# Nanobody variants against a PadR-domain protein

The starting design was a 122-residue nanobody (VHH) with no reliably predicted way of sitting on its target, a transcription regulator PadR N-terminal domain-containing protein from Gemmatimonadota. All structures and binding effects described here came from structure prediction, not from laboratory measurement.

Target sequence, possibly one domain of the protein: MPRSLGVTSLRILGAIRDGVAYGLDIVAHTGMPSGTVYPTLGRLKRSGLVRAHWEDQRVAEREGRPRRRYYELTPDGSAALSEGVARFRSLAADLAPETGSR

Starting design: QVQLQESGGGLVQAGGSLRLSCTTSGFDFSLYVPSWFRQAPGEEREFVGAITRSGGYTYYADSVKGRFTISRDNAKNTFYLQMNSLKTEDTAVYYCAAQKYLSPSGAGVDYWGQGTQVTVSS

The two are predicted to dock like this:
Amino acid sequence: MPRSLGVTSLRILGAIRDGVAYGLDIVAHTGMPSGTVYPTLGRLKRSGLVRAHWEDQRVAEREGRPRRRYYELTPDGSAALSEGVARFRSLAADLAPETGSR
Amino acid sequence: QVQLQESGGGLVQAGGSLRLSCTTSGFDFSLYVPSWFRQAPGEEREFVGAITRSGGYTYYADSVKGRFTISRDNAKNTFYLQMNSLKTEDTAVYYCAAQKYLSPSGAGVDYWGQGTQVTVSS
């Protein structure tokens, strides 16, 4: 069984859920290097937590550039994100007396 | 019927403030990245800013950072652009927009508003 997801994976899954779904945008959003983001996306895809799809061809044509690959969460990915967030919220509650108010 | 409708535009003196609203209907607002764009006469439409689906992060064009603030109210299906310290260079037609993925180019916008004029006088 794969290990529990670490912070890097959870931040990338969270970005994708939030609408930040293109690799370079994920790099910019998270502040992580591309050398971390892209291998992590590959692992998440192989684990079935994300799926890749191509943007609408008409958008790429209007922009004068190649089609971009966007990522979306699978049902397993959404569940893994929720579970990971709950784990870190529990840790934060253990370390801070006023956590969970938000 | 999808609708995005801007309001709050008008004439304001330089240094003043104005708040634009964009009321949406006909789609699931929670699944979109609300965005603001503007277009001055004779110029291309340019990105002003956006707010993520959760509302946790905002993005702004360099020309407006520190002066403009985007927010959203999911209960009212509405998002806002608070414009402070306005300059004559901010004079433009302002458009609200909804896109599934964050993109400053505007080419991937699914729905556009009709636009509201903002005029900043010296």

Residues are numbered sequentially along each chain, without an antibody numbering scheme. Each round altered the working design, the best variant up to that point, and was compared with it.

## Round 1: Tyr57Ser

Tyr57, in the binder's CDR2 loop, was shortened to serine. With the starting pose uncertain, the tyrosine had no identifiable partner. When Tyr57Ser was modeled, the complex was essentially unaffected, and the change was not kept. The pose remained unsettled, so the round said little about the value of the ring.

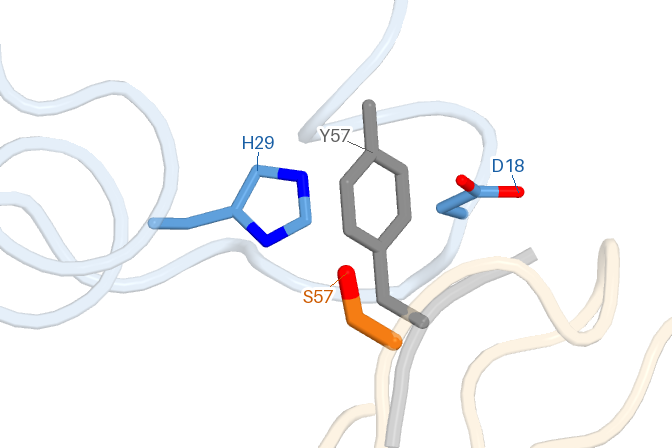
Tyr57Ser near target Asp18 and His29, with the old side chain in gray, the new one in orange and target residues in blue. Each close-up shows one of several predicted models, with close polar atoms joined by dashes; the text counts only contacts that most of the models share.

## Round 2: Tyr101Asp

Tyr101 in CDR3, also without assignable contacts, became a small, negatively charged aspartate. In terms of predicted binding, this was a step backward from the working design, and the tyrosine stayed. The variant could not be placed reliably either, leaving no contacts to explain the loss.

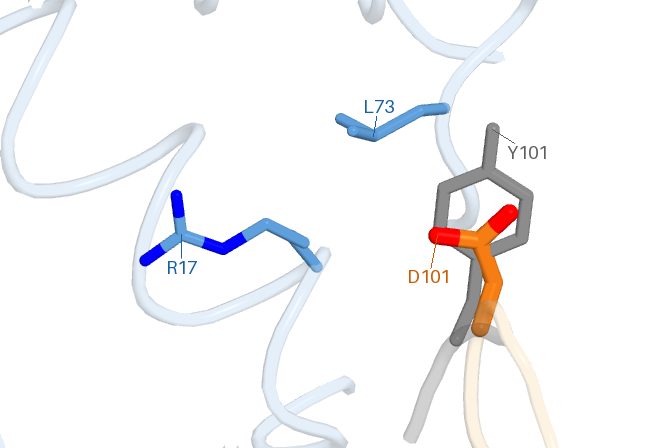
Tyr101Asp with target Arg17 and Leu73, the old binder laid onto the new pose.

## Round 3: Arg53Tyr

Arg53 in CDR2, whose partners were likewise unknown, gave up its positive charge for a tyrosine ring. The mutant showed diminished binding in the prediction and was set aside. Its position on the target was still uncertain, and so was the cause.

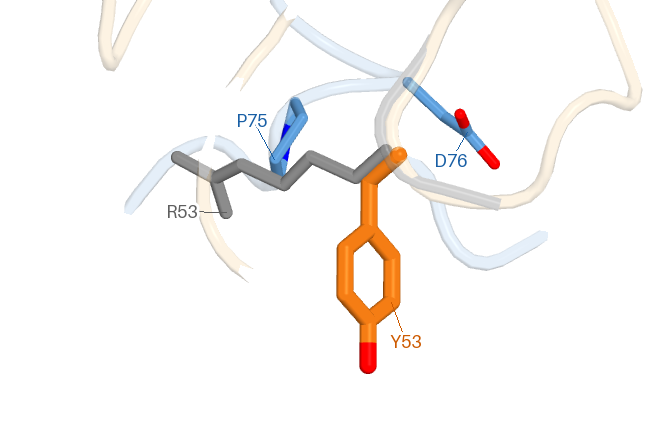
Arg53Tyr with target Pro75 and Asp76, the old binder superimposed on the new pose.

## Round 4: Gly108His

Gly108 in CDR3, with no side chain and no established contacts, was replaced by histidine. In the Gly108His variant, the predicted bond with the target was far stronger than in the working design, and the change was carried forward.

The nanobody now had a well-defined pose, with His108 lying against target Glu55 and Tyr70 and hydrogen bonding to both. Histidine combines a flat ring with polar nitrogens, which probably let it anchor the loop at a spot that is both acidic and aromatic.

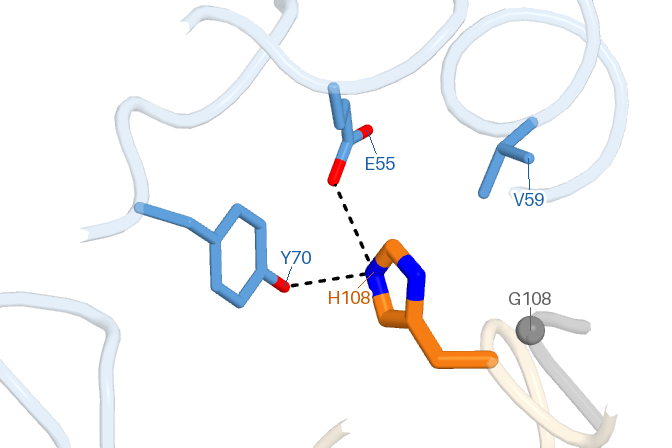
Gly108His with target Glu55, Val59 and Tyr70.

## Round 5: Ala107Phe

The neighboring Ala107, which rested against target Glu63, was enlarged to phenylalanine. With this change, affinity was expected to decrease sharply, and alanine was retained. The ring reached target Val59 as well as Glu63. A wholly nonpolar group of that size may have fitted poorly beside the charged helix, at least as the loop was then held.

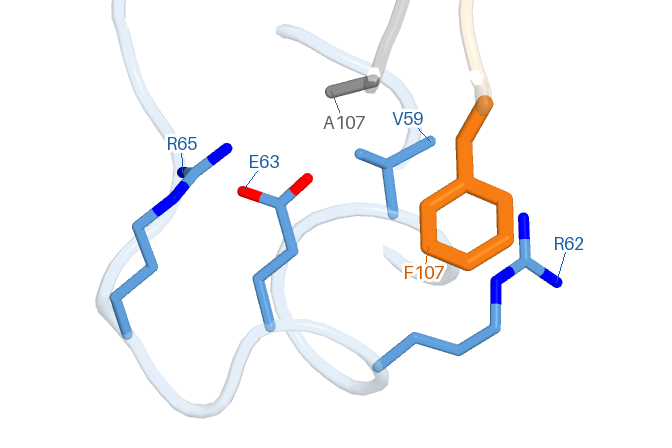
Ala107Phe with target Val59, Arg62, Glu63 and Arg65.

## Round 6: Ala107Leu

The same alanine next to target Glu63 was changed to leucine. When Ala107Leu was modeled, the complex was greatly destabilized, and the change was dropped. Leucine met target Val59, Arg62 and Glu63, but binder His108 lost its hydrogen bond and packing with target Tyr70. The branched side chain seems to have made room for itself at its neighbor's expense.

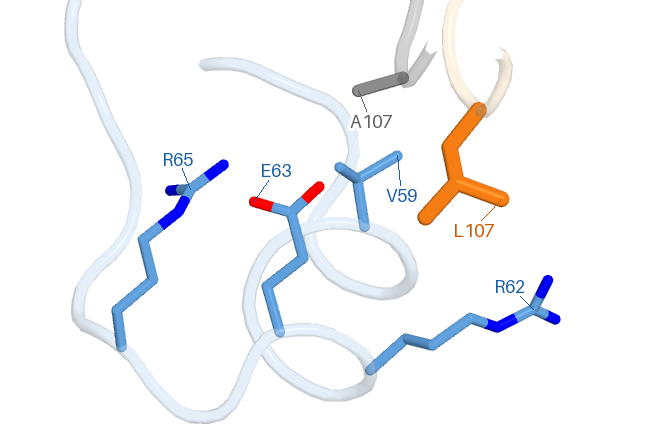
Ala107Leu with target Val59, Arg62, Glu63 and Arg65.

## Round 7: His108Asp

His108, hydrogen bonded to target Glu55 and Tyr70, became aspartate. For predicted binding this was a long step backward, so histidine stayed. The histidine's contacts disappeared, and the new carboxylate sat close to that of target Glu55, where repulsion was likely. An added contact between binder Tyr101 and target His53 did not compensate.

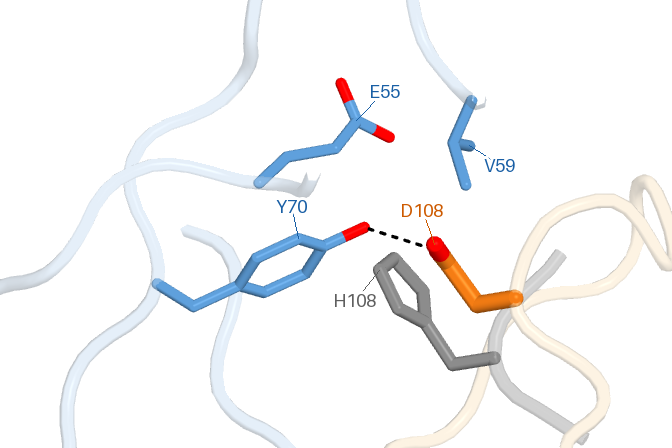
His108Asp with target Glu55, Val59 and Tyr70.

## Round 8: Ser54Asp

Ser54 in CDR2, which hydrogen bonded to target Asp18 through both backbone and hydroxyl, was changed to aspartate. The mutant's computed binding was severely diminished, and it was discarded. No dependable pose remained. A plausible cause was the replacement of a hydrogen bond donor with a negative charge facing an acidic partner.

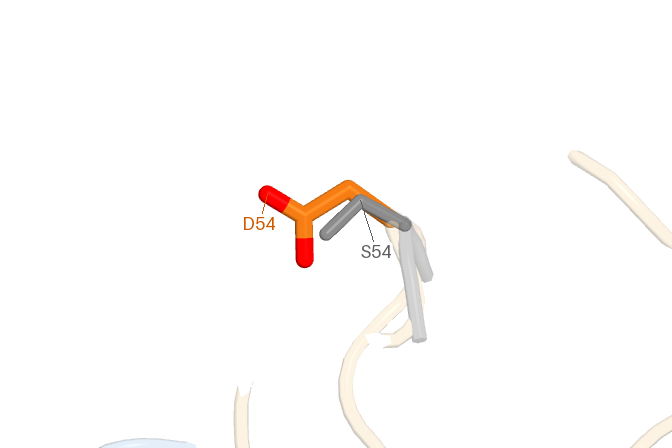
Ser54Asp, the old binder laid onto the new pose, with no target residue near enough to draw.

## Round 9: His108Lys

His108, the partner of target Glu55 and Tyr70, was exchanged for positively charged lysine. In this variant, the modeled bond with the target was far weaker than in the working design, which was left as it was. The pose became uncertain again. A charge complementary to the glutamate was apparently not enough, suggesting that histidine's shape and hydrogen bonding geometry mattered.

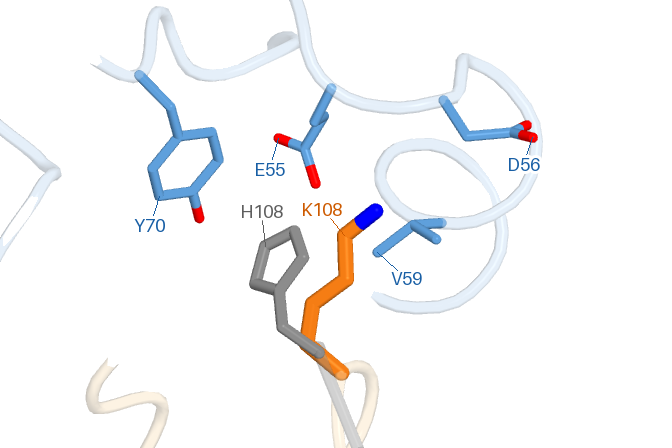
His108Lys with target Glu55, Asp56, Val59 and Tyr70.

## Round 10: Tyr101His

Tyr101 lay against target Ala21 and Tyr70 and hydrogen bonded to target His53 and Glu72. On its replacement by histidine, affinity was predicted to fall steeply, and the change was rejected.

His101 touched target Gly19, Ala21 and Tyr70 but made neither hydrogen bond. Elsewhere, binder Thr52 and the Arg53 backbone gained hydrogen bonds to target Asp18, and binder Ala107 shifted from target Glu63 to Val59. The loss could have reflected either the missing bonds or the smaller, more polar ring, which this round could not distinguish.

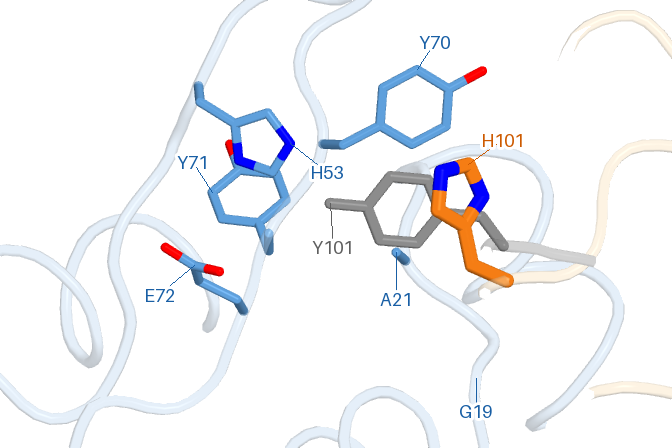
Tyr101His with target Gly19, Ala21, His53, Tyr70, Tyr71 and Glu72.

## Round 11: Tyr57Ser and Ala107Phe

Tyr57, now resting on target His29, became serine, while Ala107, against target Glu63, became phenylalanine. When the pair was modeled, the complex was strongly destabilized, and neither change was kept.

Ser57 only grazed target His29, Phe107 met target Val59 and Arg62, and binder Tyr101 gained packing with target His53. Ala107Phe had caused a large predicted loss by itself, so it may have been sufficient here, and the serine's share remained unclear.

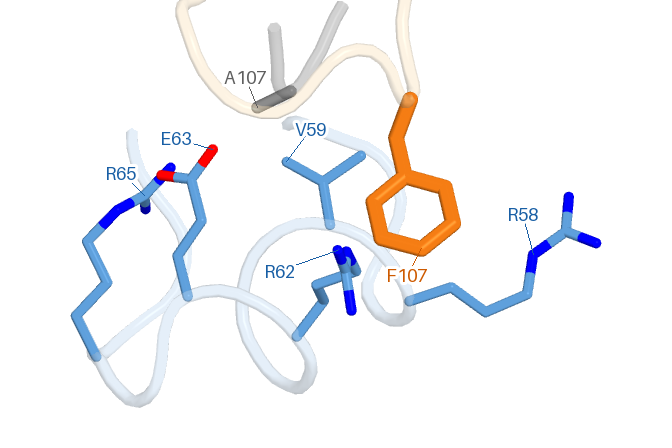
Ala107Phe with target Arg58, Val59, Arg62, Glu63 and Arg65.

## Round 12: Pro34Met and Gly106Pro

Pro34 in CDR1 became methionine, and Gly106 in CDR3 became proline. Neither old residue touched the target consistently. In terms of predicted binding, the pair was an improvement over the working design, and both changes were carried forward.

The new residues made no lasting target contact either. However, binder Val33 settled against target Gly19, and binder Thr52 and the Arg53 backbone gained hydrogen bonds to target Asp18. Binder Ala107 left target Glu63, and His108 lost its hydrogen bond to target Tyr70. The effect was presumably indirect, since removing a proline frees the backbone and adding one restricts it. Neither change was tried alone, so neither could be credited.

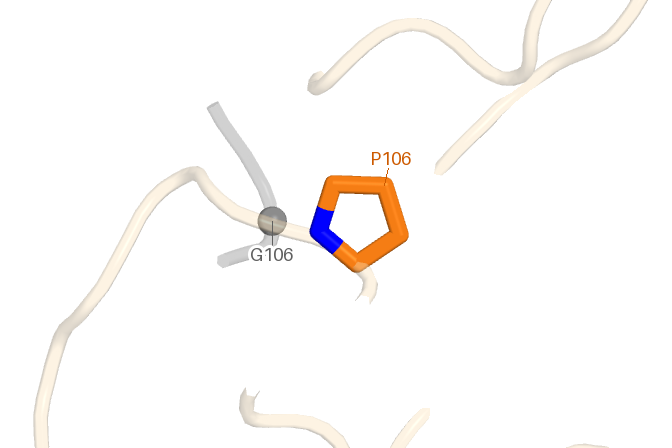
Gly106Pro, with no target residue near enough to draw.

## Round 13: Tyr57Phe

Tyr57, still against target His29, lost its hydroxyl in a change to phenylalanine. The mutant's predicted binding was roughly preserved, and the working design kept tyrosine. Phe57 leaned on the same histidine, suggesting that the ring made this contact and the hydroxyl added little.

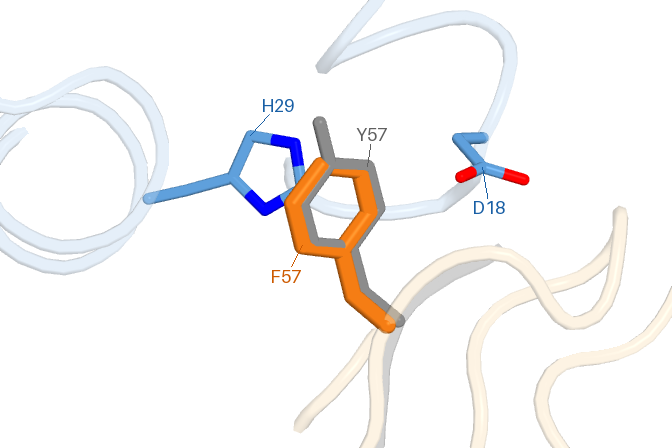
Tyr57Phe with target Asp18 and His29.

## Round 14: Thr52Tyr

Thr52 in CDR2, which touched and hydrogen bonded to target Asp18, was enlarged to tyrosine. In the Thr52Tyr variant, the computed bond with the target was much weaker, and threonine stayed. The binder could no longer be placed with confidence. Tyrosine carries its hydroxyl much farther from the backbone, and its ring probably did not fit where CDR2 approached the target.

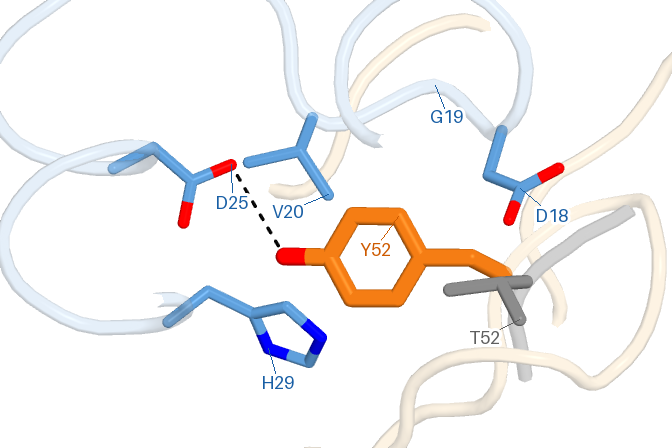
Thr52Tyr with target Asp18, Gly19, Val20, Asp25 and His29.

## Round 15: Ala107Tyr

Ala107, which by now contacted target Val59, was changed to tyrosine. With this change, affinity was expected to increase, and the variant became the working design.

Tyr107 spread across target Val59, Arg62 and Glu63, and binder Leu102 gained contact with target Val20. Bulk alone could not explain the gain, given the earlier results for phenylalanine and leucine. Tyrosine's polar tip may have suited the charged helix better, although no hydrogen bond was seen. Alternatively, Met34 and Pro106, absent in those rounds, may have positioned the loop to accept a large residue.

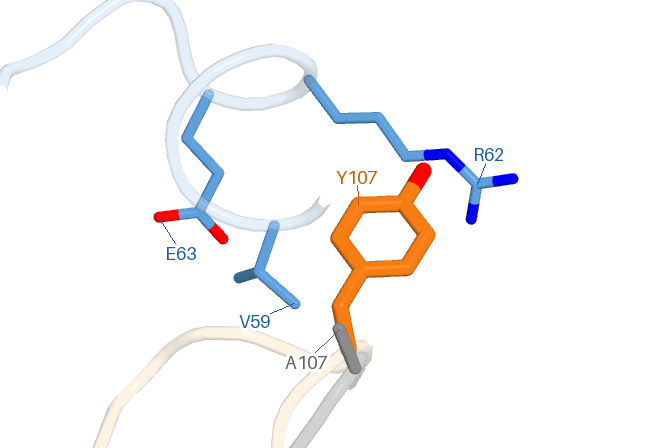
Ala107Tyr with target Val59, Arg62 and Glu63.

## Round 16: Ser54Lys

Ser54, hydrogen bonded to target Asp18, was changed to lysine. When Ser54Lys was modeled, the complex was destabilized, and serine was retained.

Lysine touched target Arg17 and Asp18 without reproducing the hydrogen bonds, and its charge lay near the arginine's. Hydrogen bonds from binder Tyr59 to target His29 and from binder Tyr101 to target Glu72 also disappeared. Repulsion and the loss of serine's bonds likely outweighed any attraction to the aspartate.

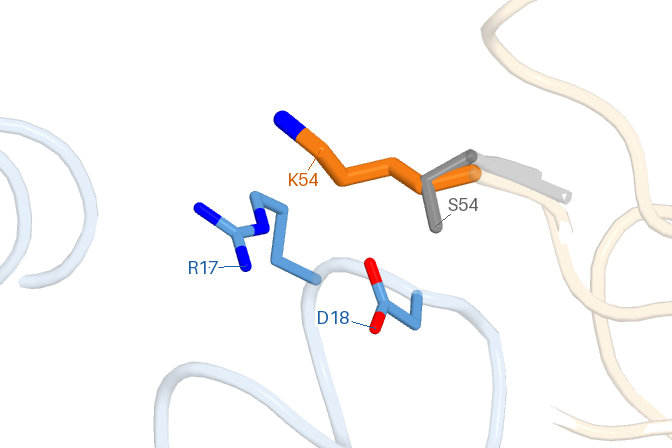
Ser54Lys with target Arg17 and Asp18.

## Round 17: Tyr101Phe

Tyr101, then touching target Ala21, His53 and Tyr70 and hydrogen bonded to target Glu72, became phenylalanine. In terms of predicted binding, this was neither a clear gain nor a clear loss, and tyrosine stayed.

Phe101 kept only the contacts with target Ala21 and Tyr70. The hydroxyl therefore looked dispensable, and the earlier losses with histidine and aspartate were consistent with a need for a large, mostly nonpolar ring.

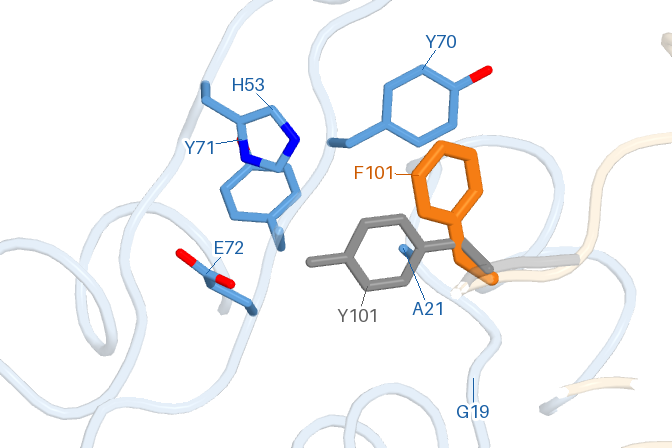
Tyr101Phe with target Gly19, Ala21, His53, Tyr70, Tyr71 and Glu72.

## Round 18: Ser54Pro

Ser54, whose backbone and side chain both bonded to target Asp18, was replaced by proline. In this variant, the predicted bond with the target was far weaker, and the change was dropped.

Pro54 made no consistent contact. Binder Thr52 and the Arg53 backbone lost their hydrogen bonds to target Asp18, and Arg53 left target Gly19, which binder Tyr101 now touched. Proline has neither a backbone NH nor a hydroxyl, and removing those donors probably loosened the surrounding stretch of CDR2.

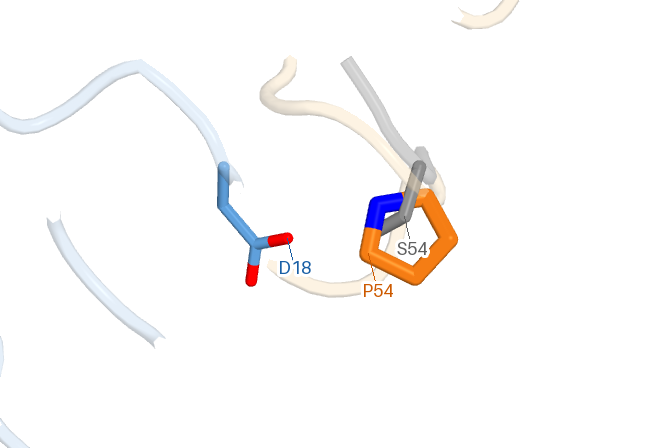
Ser54Pro with target Asp18.

## Round 19: Ser103Trp

Ser103 in CDR3, which only brushed target Tyr70, was enlarged to tryptophan. With this change, affinity was expected to drop greatly, and serine was kept.

The indole reached target Tyr22, Arg68 and Tyr70. Meanwhile, binder Leu102 lost contact with target Val20, binder His108 lost target Tyr70, and binder Tyr101 traded target His53 for Gly19. The large ring appeared to gain its contacts by displacing the rest of CDR3.

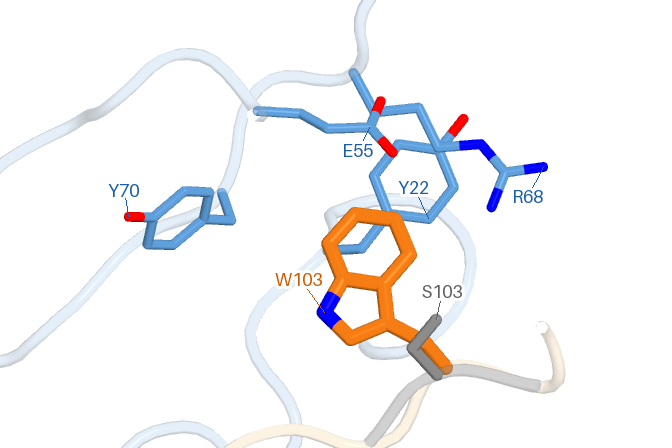
Ser103Trp with target Tyr22, Glu55, Arg68 and Tyr70.

## The design with Pro34Met, Gly106Pro, Ala107Tyr and Gly108His

The best variant overall was the one from round 15, carrying these four changes. It ranked far above the starting design in predicted binding and had a confidently modeled interface.

Final design: QVQLQESGGGLVQAGGSLRLSCTTSGFDFSLYVMSWFRQAPGEEREFVGAITRSGGYTYYADSVKGRFTISRDNAKNTFYLQMNSLKTEDTAVYYCAAQKYLSPSPYHVDYWGQGTQVTVSS

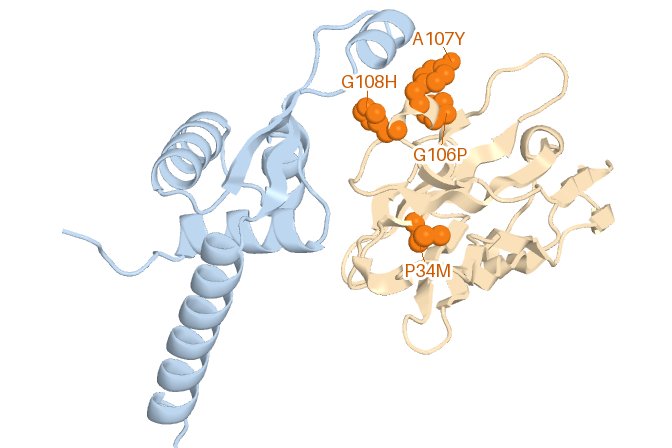
The whole final complex, with the target in pale blue, the binder in pale orange and side chains that differ from the start as orange spheres.

## What this target wants from a binder

The predictions favored a close fit of CDR2 around target Asp18, which accepted hydrogen bonds from binder Thr52, Ser54 and the Arg53 backbone. Small hydroxyl-bearing residues suited positions 52 and 54. Nearby, target His29 hydrogen bonded to binder Tyr59 and supported a ring at binder position 57, where tyrosine and phenylalanine served about equally.

In CDR3, they favored histidine at 108, bonded to target Glu55 and lying against target Val59 and Tyr70, and tyrosine or phenylalanine at 101, over target Ala21 and Tyr70. Tyrosine at 107 covered the target helix from Val59 to Glu63, though it was tested only alongside Met34 and Pro106, a pair that helped without steady contacts of its own. Binder Leu102 made a backbone hydrogen bond with target Gly19, and binder Ser105 bonded to target Glu63, but neither was varied.

The predictions disfavored aspartate or lysine at binder positions 54 and 108, proline at 54, smaller polar residues at 101 and large rings at 52 or 103. Phenylalanine and leucine at 107 were also disfavored in the setting where they were tried. Extra contact from a larger side chain was worth having, in these models, only when the existing CDR2 and CDR3 contacts stayed in place.